The target is a bacterial thiamine-binding protein domain-containing protein.

Target sequence: MQDRHCVADIQVVPQGPDRATTYALIDRAIDVIEGSGLHYEVGAMSTTFEGDPAQVWEVLRQVHQAALSAGAPSQLTTIRLIESADGPTMNEKTGKFR

Starting binder sequence: MSEEAEKVLRELAEKYGAPFRLLYKFVKAIDEGNEADIQFFANVFKNHLEFVEAMIELIRAQDISEEDRETLLSALALLKELAEANQ

The predicted pose of the binder on its target:
Amino acid sequence: MQDRHCVADIQVVPQGPDRATTYALIDRAIDVIEGSGLHYEVGAMSTTFEGDPAQVWEVLRQVHQAALSAGAPSQLTTIRLIESADGPTMNEKTGKFR
Amino acid sequence: MSEEAEKVLRELAEKYGAPFRLLYKFVKAIDEGNEADIQFFANVFKNHLEFVEAMIELIRAQDISEEDRETLLSALALLKELAEANQ
């Protein structure tokens, strides 16, 4: 049995009729991550979060669906994901730059 | 919601983080009659009912008016009911 770690980065770009609506749809996706209980950081272009792989995959699915469920007719979603047997955590990756 | 209840939620969000920020949005959705947002925020909590139970206990412990406590606890009871229904 392996304790595996997953760091994911996700950006959603929903189709919306105007900027305010599009940003509200994006906020909805971020709310999913914020309610997940996982460690996360909201960046200017994307949100990064981490946890065990099964949890990360489920949160990614929910983040993608959040704006679509609110009625966005289409959405470009960009995901980057690294999974490893032994870290590193987000803090271990970025701590030297703080 | 009253100005006092809003202040308490903001203070709790500063201390305990995202669950109270999300609760604030849920209460605002109730106030506005925004059914889609009510369901959305309830769904966010569907796999994390322990957050809802913790928020209930924290609200019970606040030094606030009984009216404000009852308002917030009623919102949390609704949140719990809807989150359970979404499981």
């Amino acid at each position: 049995m392996q304790d595996r770690h997953c760091v994911a980065d996700i950006q959603v770009v929903p189709q919306g009729p105007d900027r305010a609506t599009t940003y509200a749809l994006i906020d909805r996706a971020i709310d999913v991550i914020e309610g997940s209980g996982l460690h996360y950081e909201v960046g200017a272009m994307s949100t990064t979060f981490e946890g065990d792989p099964a949890q990360v995959w489920e949160v990614l699915r929910q983040v993608h669906q959040a704006a679509l469920s609110a009625g966005a007719p289409s959405q470009l979603t960009t995901i980057r994901l690294i999974e490893s047997a032994d870290g590193p955590t987000m803090n271990e990756k970025t701590g030297k730059f703080r | 919601m009253s100005e006092e209840a809003e202040k308490v939620l903001r203070e709790l969000a500063e201390k305990y983080g995202a669950p109270f920020r999300l609760l604030y949005k849920f209460v605002k959705a109730i106030d506005e009659g925004n059914e889609a947002d009510i369901q959305f925020f309830a769904n966010v909590f569907k796999n994390h009912l322990e957050f809802v139970e913790a928020m209930i206990e924290l609200i019970r412990a606040q030094d606030i008016s009984e009216e404000d406590r009852e308002t917030l606890l009623s919102a949390l009871a609704l949140l719990k009911e809807l989150a359970e229904a979404n499981q």

All structures and binding effects described here are computed predictions, not measurements.

## Design 1: Arg21Asn

Arg21, in the binder's second helix, forms a salt bridge with target Glu34 and a hydrogen bond to target Tyr40. Replacing it with asparagine is predicted to destabilize the complex, and the starting design remains the baseline. No reliable binding mode emerges, probably because the short, neutral amide has neither the reach nor the charge of arginine.

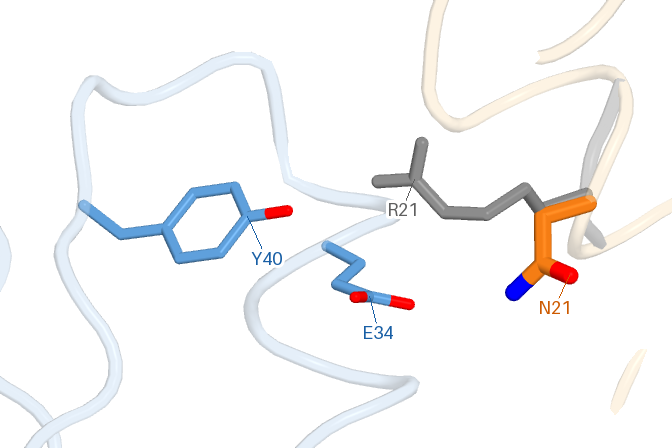
Arg21Asn near target Glu34 and Tyr40, with the old side chain in gray, the new one in orange and target residues in blue. The close-ups each come from a single predicted structure, whose polar contacts are dashed; the text goes by what most predictions agree on, which may be fewer bonds.

## Design 2: Leu22Met

Neighboring Leu22 rests against target Asp31. With methionine here, computed binding goes down, and the substitution is dropped. The model cannot place the binder with confidence. Both residues are hydrophobic, so leucine's branched shape may matter, though the contacts offer no firm explanation.

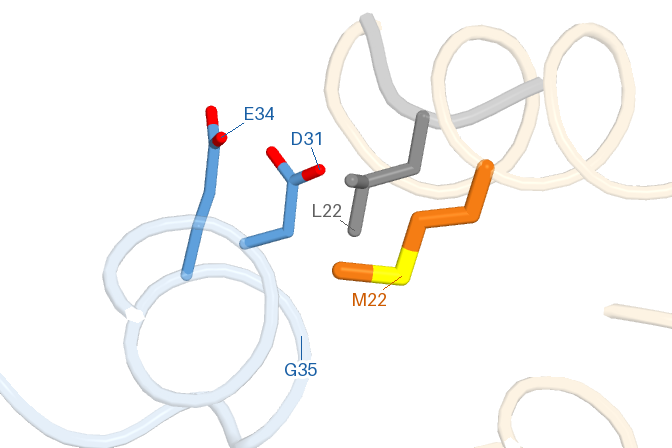
Leu22Met with target Asp31, Glu34 and Gly35.

## Design 3: Leu22Arg + Lys25Arg + Phe40Leu

Binder Leu22 touches target Asp31, and Lys25 forms a salt bridge with it. Phe40, in the binder's third helix, lies against target Arg28, Asp31, Val32 and Ala66. The combination is predicted to destabilize the complex and is set aside. The docking becomes uncertain. Lost hydrophobic packing is a plausible cause, but no single substitution can be blamed.

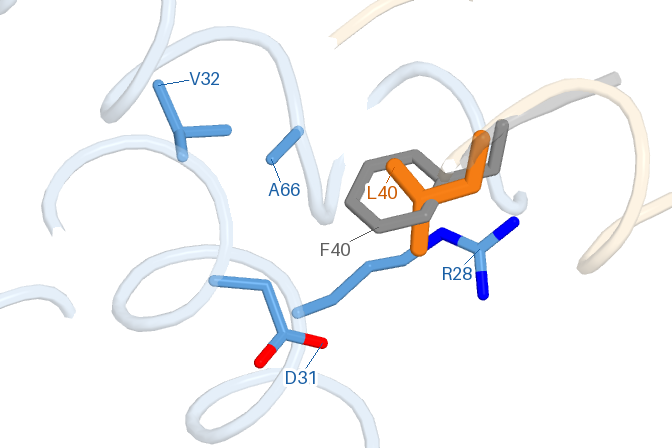
Phe40Leu laid onto the baseline pose, with target Arg28, Asp31, Val32 and Ala66.

## Design 4: Ala36Glu + His48Ser + Val52Ile

Binder Ala36 only grazes target Arg28. His48, in a binder loop, packs against target Ser36 and hydrogen-bonds to its backbone, while Val52 makes no lasting contact. Computed binding goes up sharply, and this design becomes the baseline.

Ser48 now hydrogen-bonds to the backbone of target Gly35. Glu36 brushes target Arg28, Ser69 and Ala70, and Ile52 stays out of the interface. Elsewhere, binder Val44 reaches target Val32, Phe51 reaches Gly35 and Lys46 pairs with Glu58, while Phe40 leaves Asp31. A smaller residue at 48 may let the binder settle closer, although the substitutions' separate contributions are unknown.

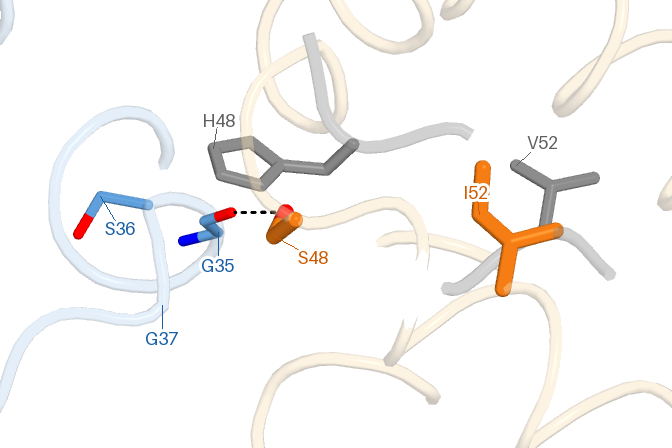
His48Ser + Val52Ile with target Gly35, Ser36 and Gly37.

## Design 5: Lys46Arg

Lys46, in the binder's loop, forms a salt bridge with target Glu58 but also lies near the like charge of Arg61. Arginine leaves computed binding essentially unchanged, so lysine stays. The new side chain keeps both the attraction and the repulsion, which probably explains the tie.

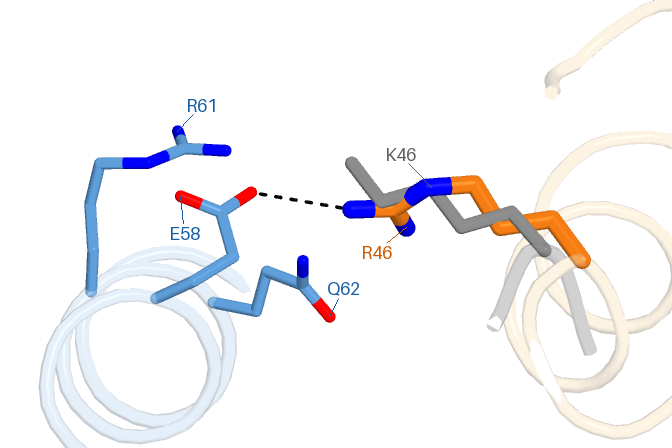
Lys46Arg with target Glu58, Arg61 and Gln62.

## Design 6: Val44Ile + Phe51Tyr

Binder Val44 packs against target Val32 and Gly35, and Phe51, in the fourth helix, covers target Gly35 and Gly37. The pair of substitutions is predicted to stabilize the complex, and both are carried forward.

Ile44 keeps valine's contacts and extends to target Asp31, while Tyr51 covers the same glycines as before. Glycine leaves the backbone exposed, offering a surface for a nonpolar side chain or flat ring. Isoleucine's extra carbon may fill the space better, but tyrosine could also contribute.

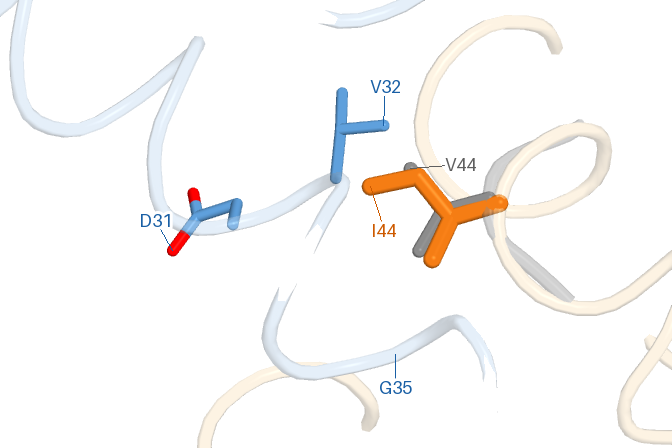
Val44Ile with target Asp31, Val32 and Gly35.

## Design 7: Phe41Tyr + Ile44Val + Ser48Leu

Binder Phe41 touches target Asp31, Ile44 spans Asp31, Val32 and Gly35, and Ser48 hydrogen-bonds to the Gly35 backbone. Computed binding falls steeply with these substitutions, and none is kept.

Tyr41 adds a hydrogen bond to Asp31, but Val44 touches only Val32, and Leu48 packs against Gly35 with no hydroxyl to bond to it. Binder Asn47 meets target Ser36, while Tyr51 loses Gly35 and Lys46 loses Glu58. A poorer fit around Gly35 seems to outweigh the new bond.

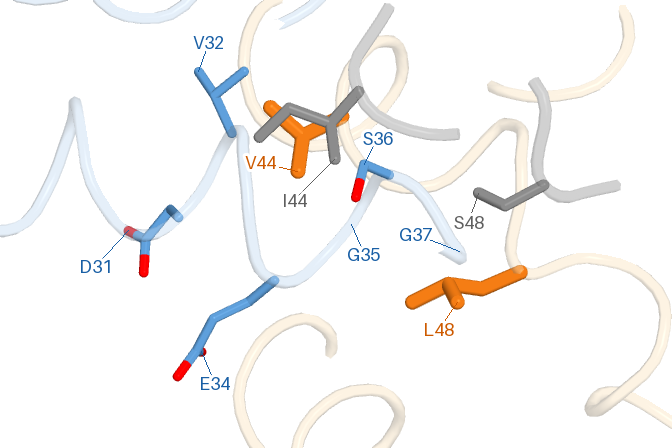
Ile44Val + Ser48Leu with target Asp31, Val32 and Glu34 through Gly37.

## Design 8: Ala18Ile

Ala18, in the binder's second helix, sits against target Glu34. Isoleucine is predicted to destabilize the complex severely, so alanine is retained.

The binder shifts, leaving Ile18 without a stable partner. Binder Pro19 and Leu22 now touch Glu34 and Arg21 pairs with Asp31, while Ile44 loses Val32 and Lys46 loses Glu58. The branched side chain probably cannot fit where alanine's methyl group does.

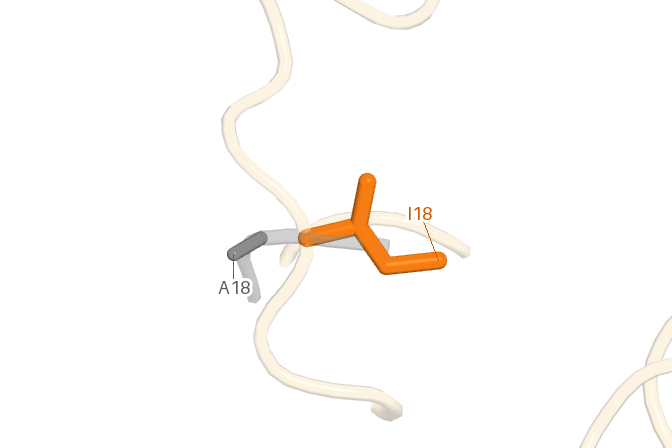
Ala18Ile with the old binder laid onto the new pose, where no target residue is close enough to be drawn.

## Design 9: Phe41Arg

Phe41, in the binder's third helix, presses its ring against target Asp31. Computed binding goes up with arginine, giving a new baseline.

Arg41 forms a salt bridge with Asp31, and binder Glu36 gains one with target Arg28. A positive group likely suits the carboxylate better than a nonpolar ring does. Arg41 also approaches Arg28, but binder Glu36 and Asp37 may offset that repulsion.

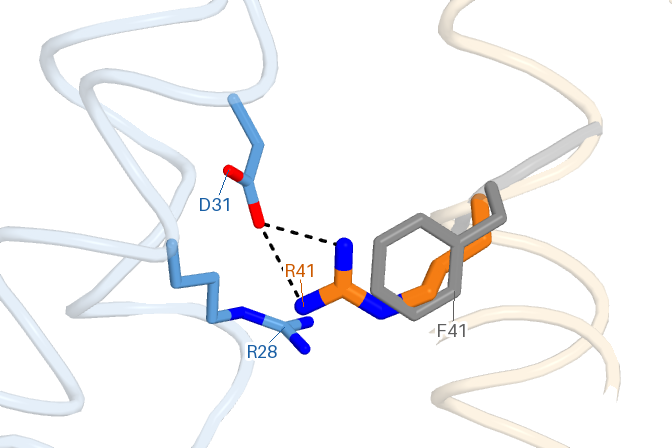
Phe41Arg with target Arg28 and Asp31.

## Design 10: Phe40Lys

Binder Phe40 contacts target Arg28, Val32 and Ala66. Lysine is predicted to destabilize the complex strongly and is not adopted. The model finds no dependable arrangement for the pair. Unlike position 41, this site faces a largely nonpolar patch, and lysine probably sacrifices ring packing while bringing positive charge near Arg28.

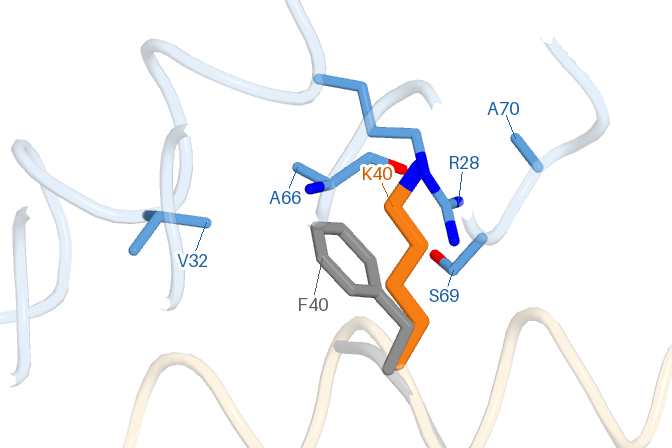
Phe40Lys laid onto the baseline pose, with target Arg28, Val32, Ala66, Ser69 and Ala70.

## Design 11: Ala18Tyr + Lys25Arg + Tyr51Asn

Binder Ala18 touches target Glu34, Lys25 packs and pairs with Asp31, and Tyr51 lies over Gly35 and Gly37. Together the substitutions bring a large drop in computed binding, and the baseline stands.

Arg25 preserves lysine's interactions, and Tyr18 touches Glu34 and Gly35, but Asn51 has no consistent contact. Binder Ser48 loses its hydrogen bond and Lys46 its salt bridge. Bulk at 18 and the missing ring at 51 are both plausible causes.

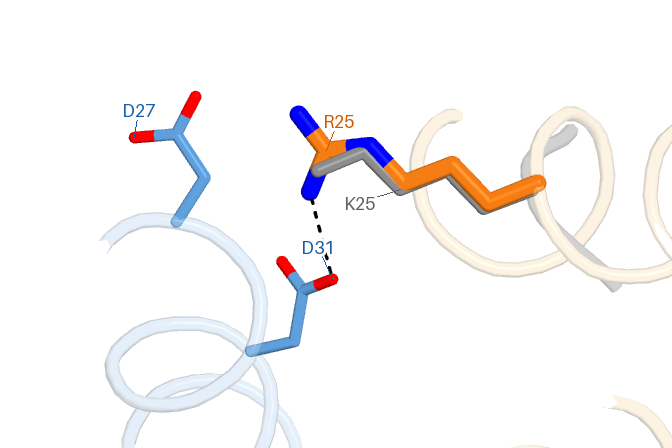
Lys25Arg with target Asp27 and Asp31.

## Design 12: Ala18Lys + Asn47Leu

Binder Ala18 rests on target Glu34, and Asn47, in the loop, just brushes target Ser36. This pair is predicted to destabilize the complex markedly and is discarded.

Lys18 packs against Glu34 without forming a salt bridge, and Leu47 touches Gly35. Binder Lys46 leaves Glu58 for a backbone hydrogen bond with Gly35 and contact with Ser36. Arg21 pairs with Asp31, and Ile44 loses Gly35. Crowding at 18 would fit the earlier results, although Leu47 may share responsibility.

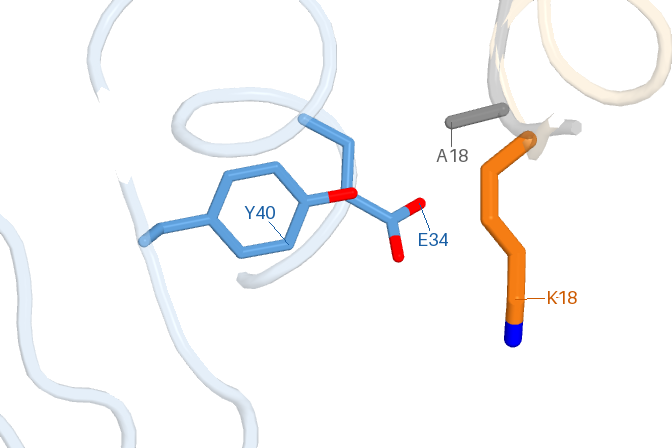
Ala18Lys with target Glu34 and Tyr40.

## Design 13: Lys25Asp

Lys25, in the binder's second helix, lies along target Asp31 and forms a salt bridge with it. Reversing the charge sends computed binding down, so lysine remains.

Asp25 places a negative charge near Asp31, likely turning attraction into repulsion. Binder Arg21 gains a salt bridge to Asp31 and Ser48 a hydrogen bond to the target Ser36 backbone, apparently without making up the loss.

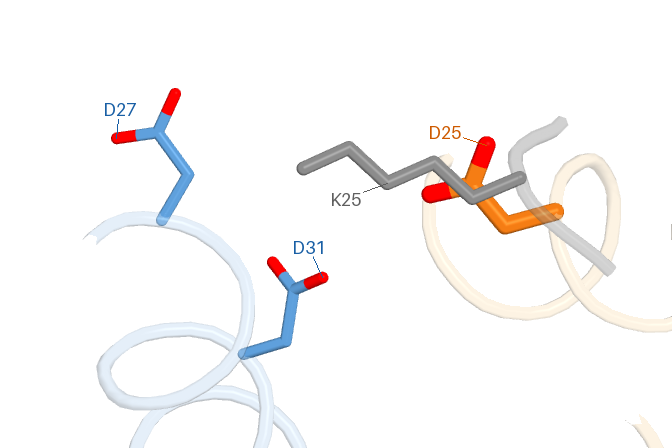
Lys25Asp with target Asp27 and Asp31.

## Design 14: Arg21Gly + Ile44Phe

Binder Arg21 pairs with target Glu34, and Ile44 fits against Asp31, Val32 and Gly35. The predicted result is a far less stable complex, and neither substitution is kept. No well-defined pose remains. Glycine removes the charge and can weaken a helix, while phenylalanine may overfill its site, so either could be responsible.

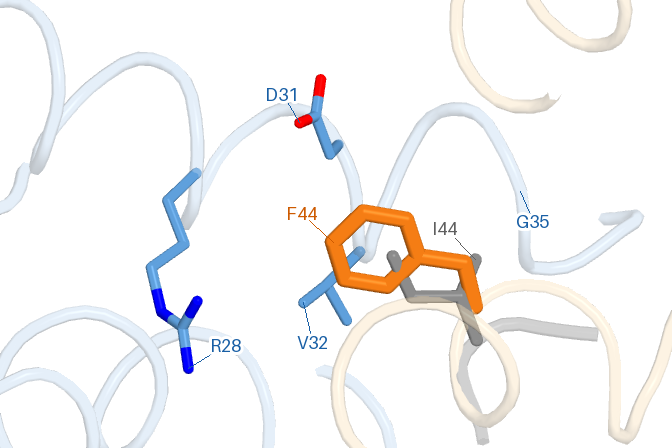
Ile44Phe laid onto the baseline pose, with target Arg28, Asp31, Val32 and Gly35.

## Design 15: Lys46Met

Binder Lys46 still pairs with target Glu58 close to Arg61. Methionine makes no appreciable difference to computed binding, and the baseline keeps lysine. Met46 merely skims target Gln62. Since both arginine and methionine are tolerated, the salt bridge seems to add little overall, perhaps because repulsion from Arg61 cancels it.

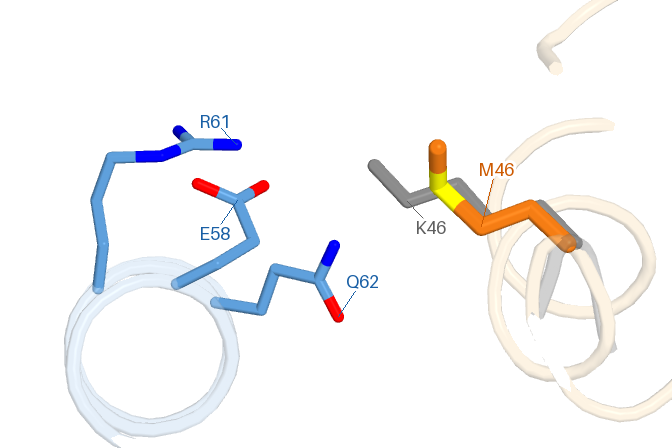
Lys46Met with target Glu58, Arg61 and Gln62.

## Design 16: Asp37Lys

Asp37, in the binder's third helix, forms a salt bridge with target Arg28. Computed binding goes down sharply with lysine, and aspartate stays. Lys37 makes no sustained contact with the target. The reversal removes a partner for Arg28 and probably upsets the charge balance around it, where binder Arg41 already adds positive charge.

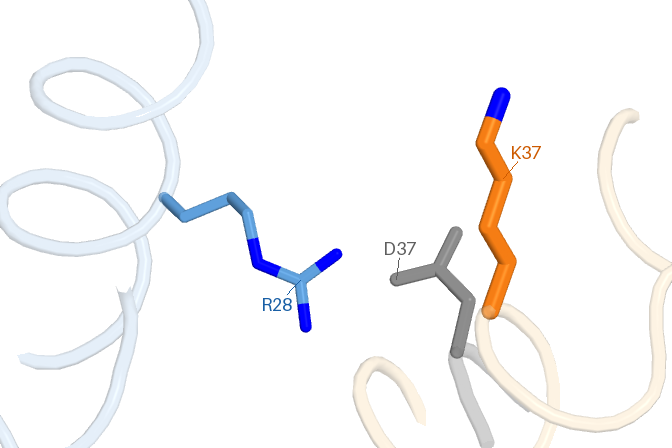
Asp37Lys with target Arg28.

## What the predictions favor

The best binder overall is design 9, which carries Ala36Glu + Phe41Arg + Val44Ile + His48Ser + Phe51Tyr + Val52Ile. Its interface is confidently modelled, and its computed binding is far above that of the starting design.

Final binder sequence: MSEEAEKVLRELAEKYGAPFRLLYKFVKAIDEGNEEDIQFRANIFKNSLEYIEAMIELIRAQDISEEDRETLLSALALLKELAEANQ

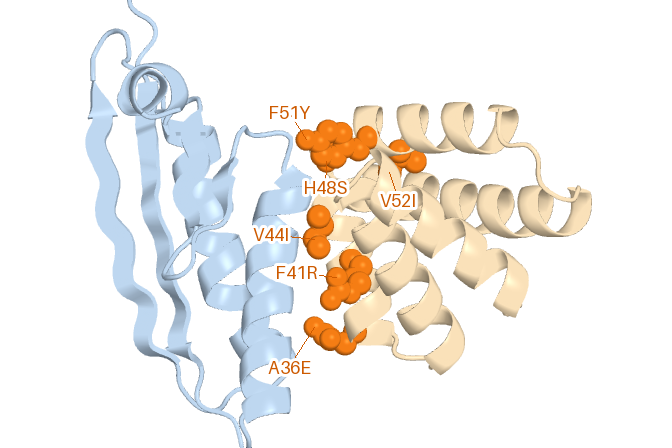
The final complex, with the target in pale blue, the binder in pale orange and side chains that differ from the start as orange spheres.

The predictions favor a binder that matches the charges along the target helix bearing Arg28, Asp31 and Glu34. Positive side chains suit binder position 21, facing Glu34, and positions 25 and 41, facing Asp31. Target Arg28 calls for an acid at binder position 37. It also pairs with binder Glu36, which hydrogen-bonds to target Ser69 as well.

Packing appears to depend on shape. The favored binder residues are a small alanine at 18 against Glu34, leucine at 22 against Asp31 and Glu34, and phenylalanine at 40 against Arg28, Val32 and Ala66. Around target Gly35, the best design uses a medium-sized aliphatic residue at 44, a small hydrogen-bond donor at 48 and an aromatic ring at 51, although these were only varied alongside other substitutions. Binder position 46 is permissive despite its salt bridge.

The predictions argue against added bulk at 18, loss of the long positive side chain at 21, methionine at 22, charge reversal at 25 or 37, and lysine in place of the ring at 40.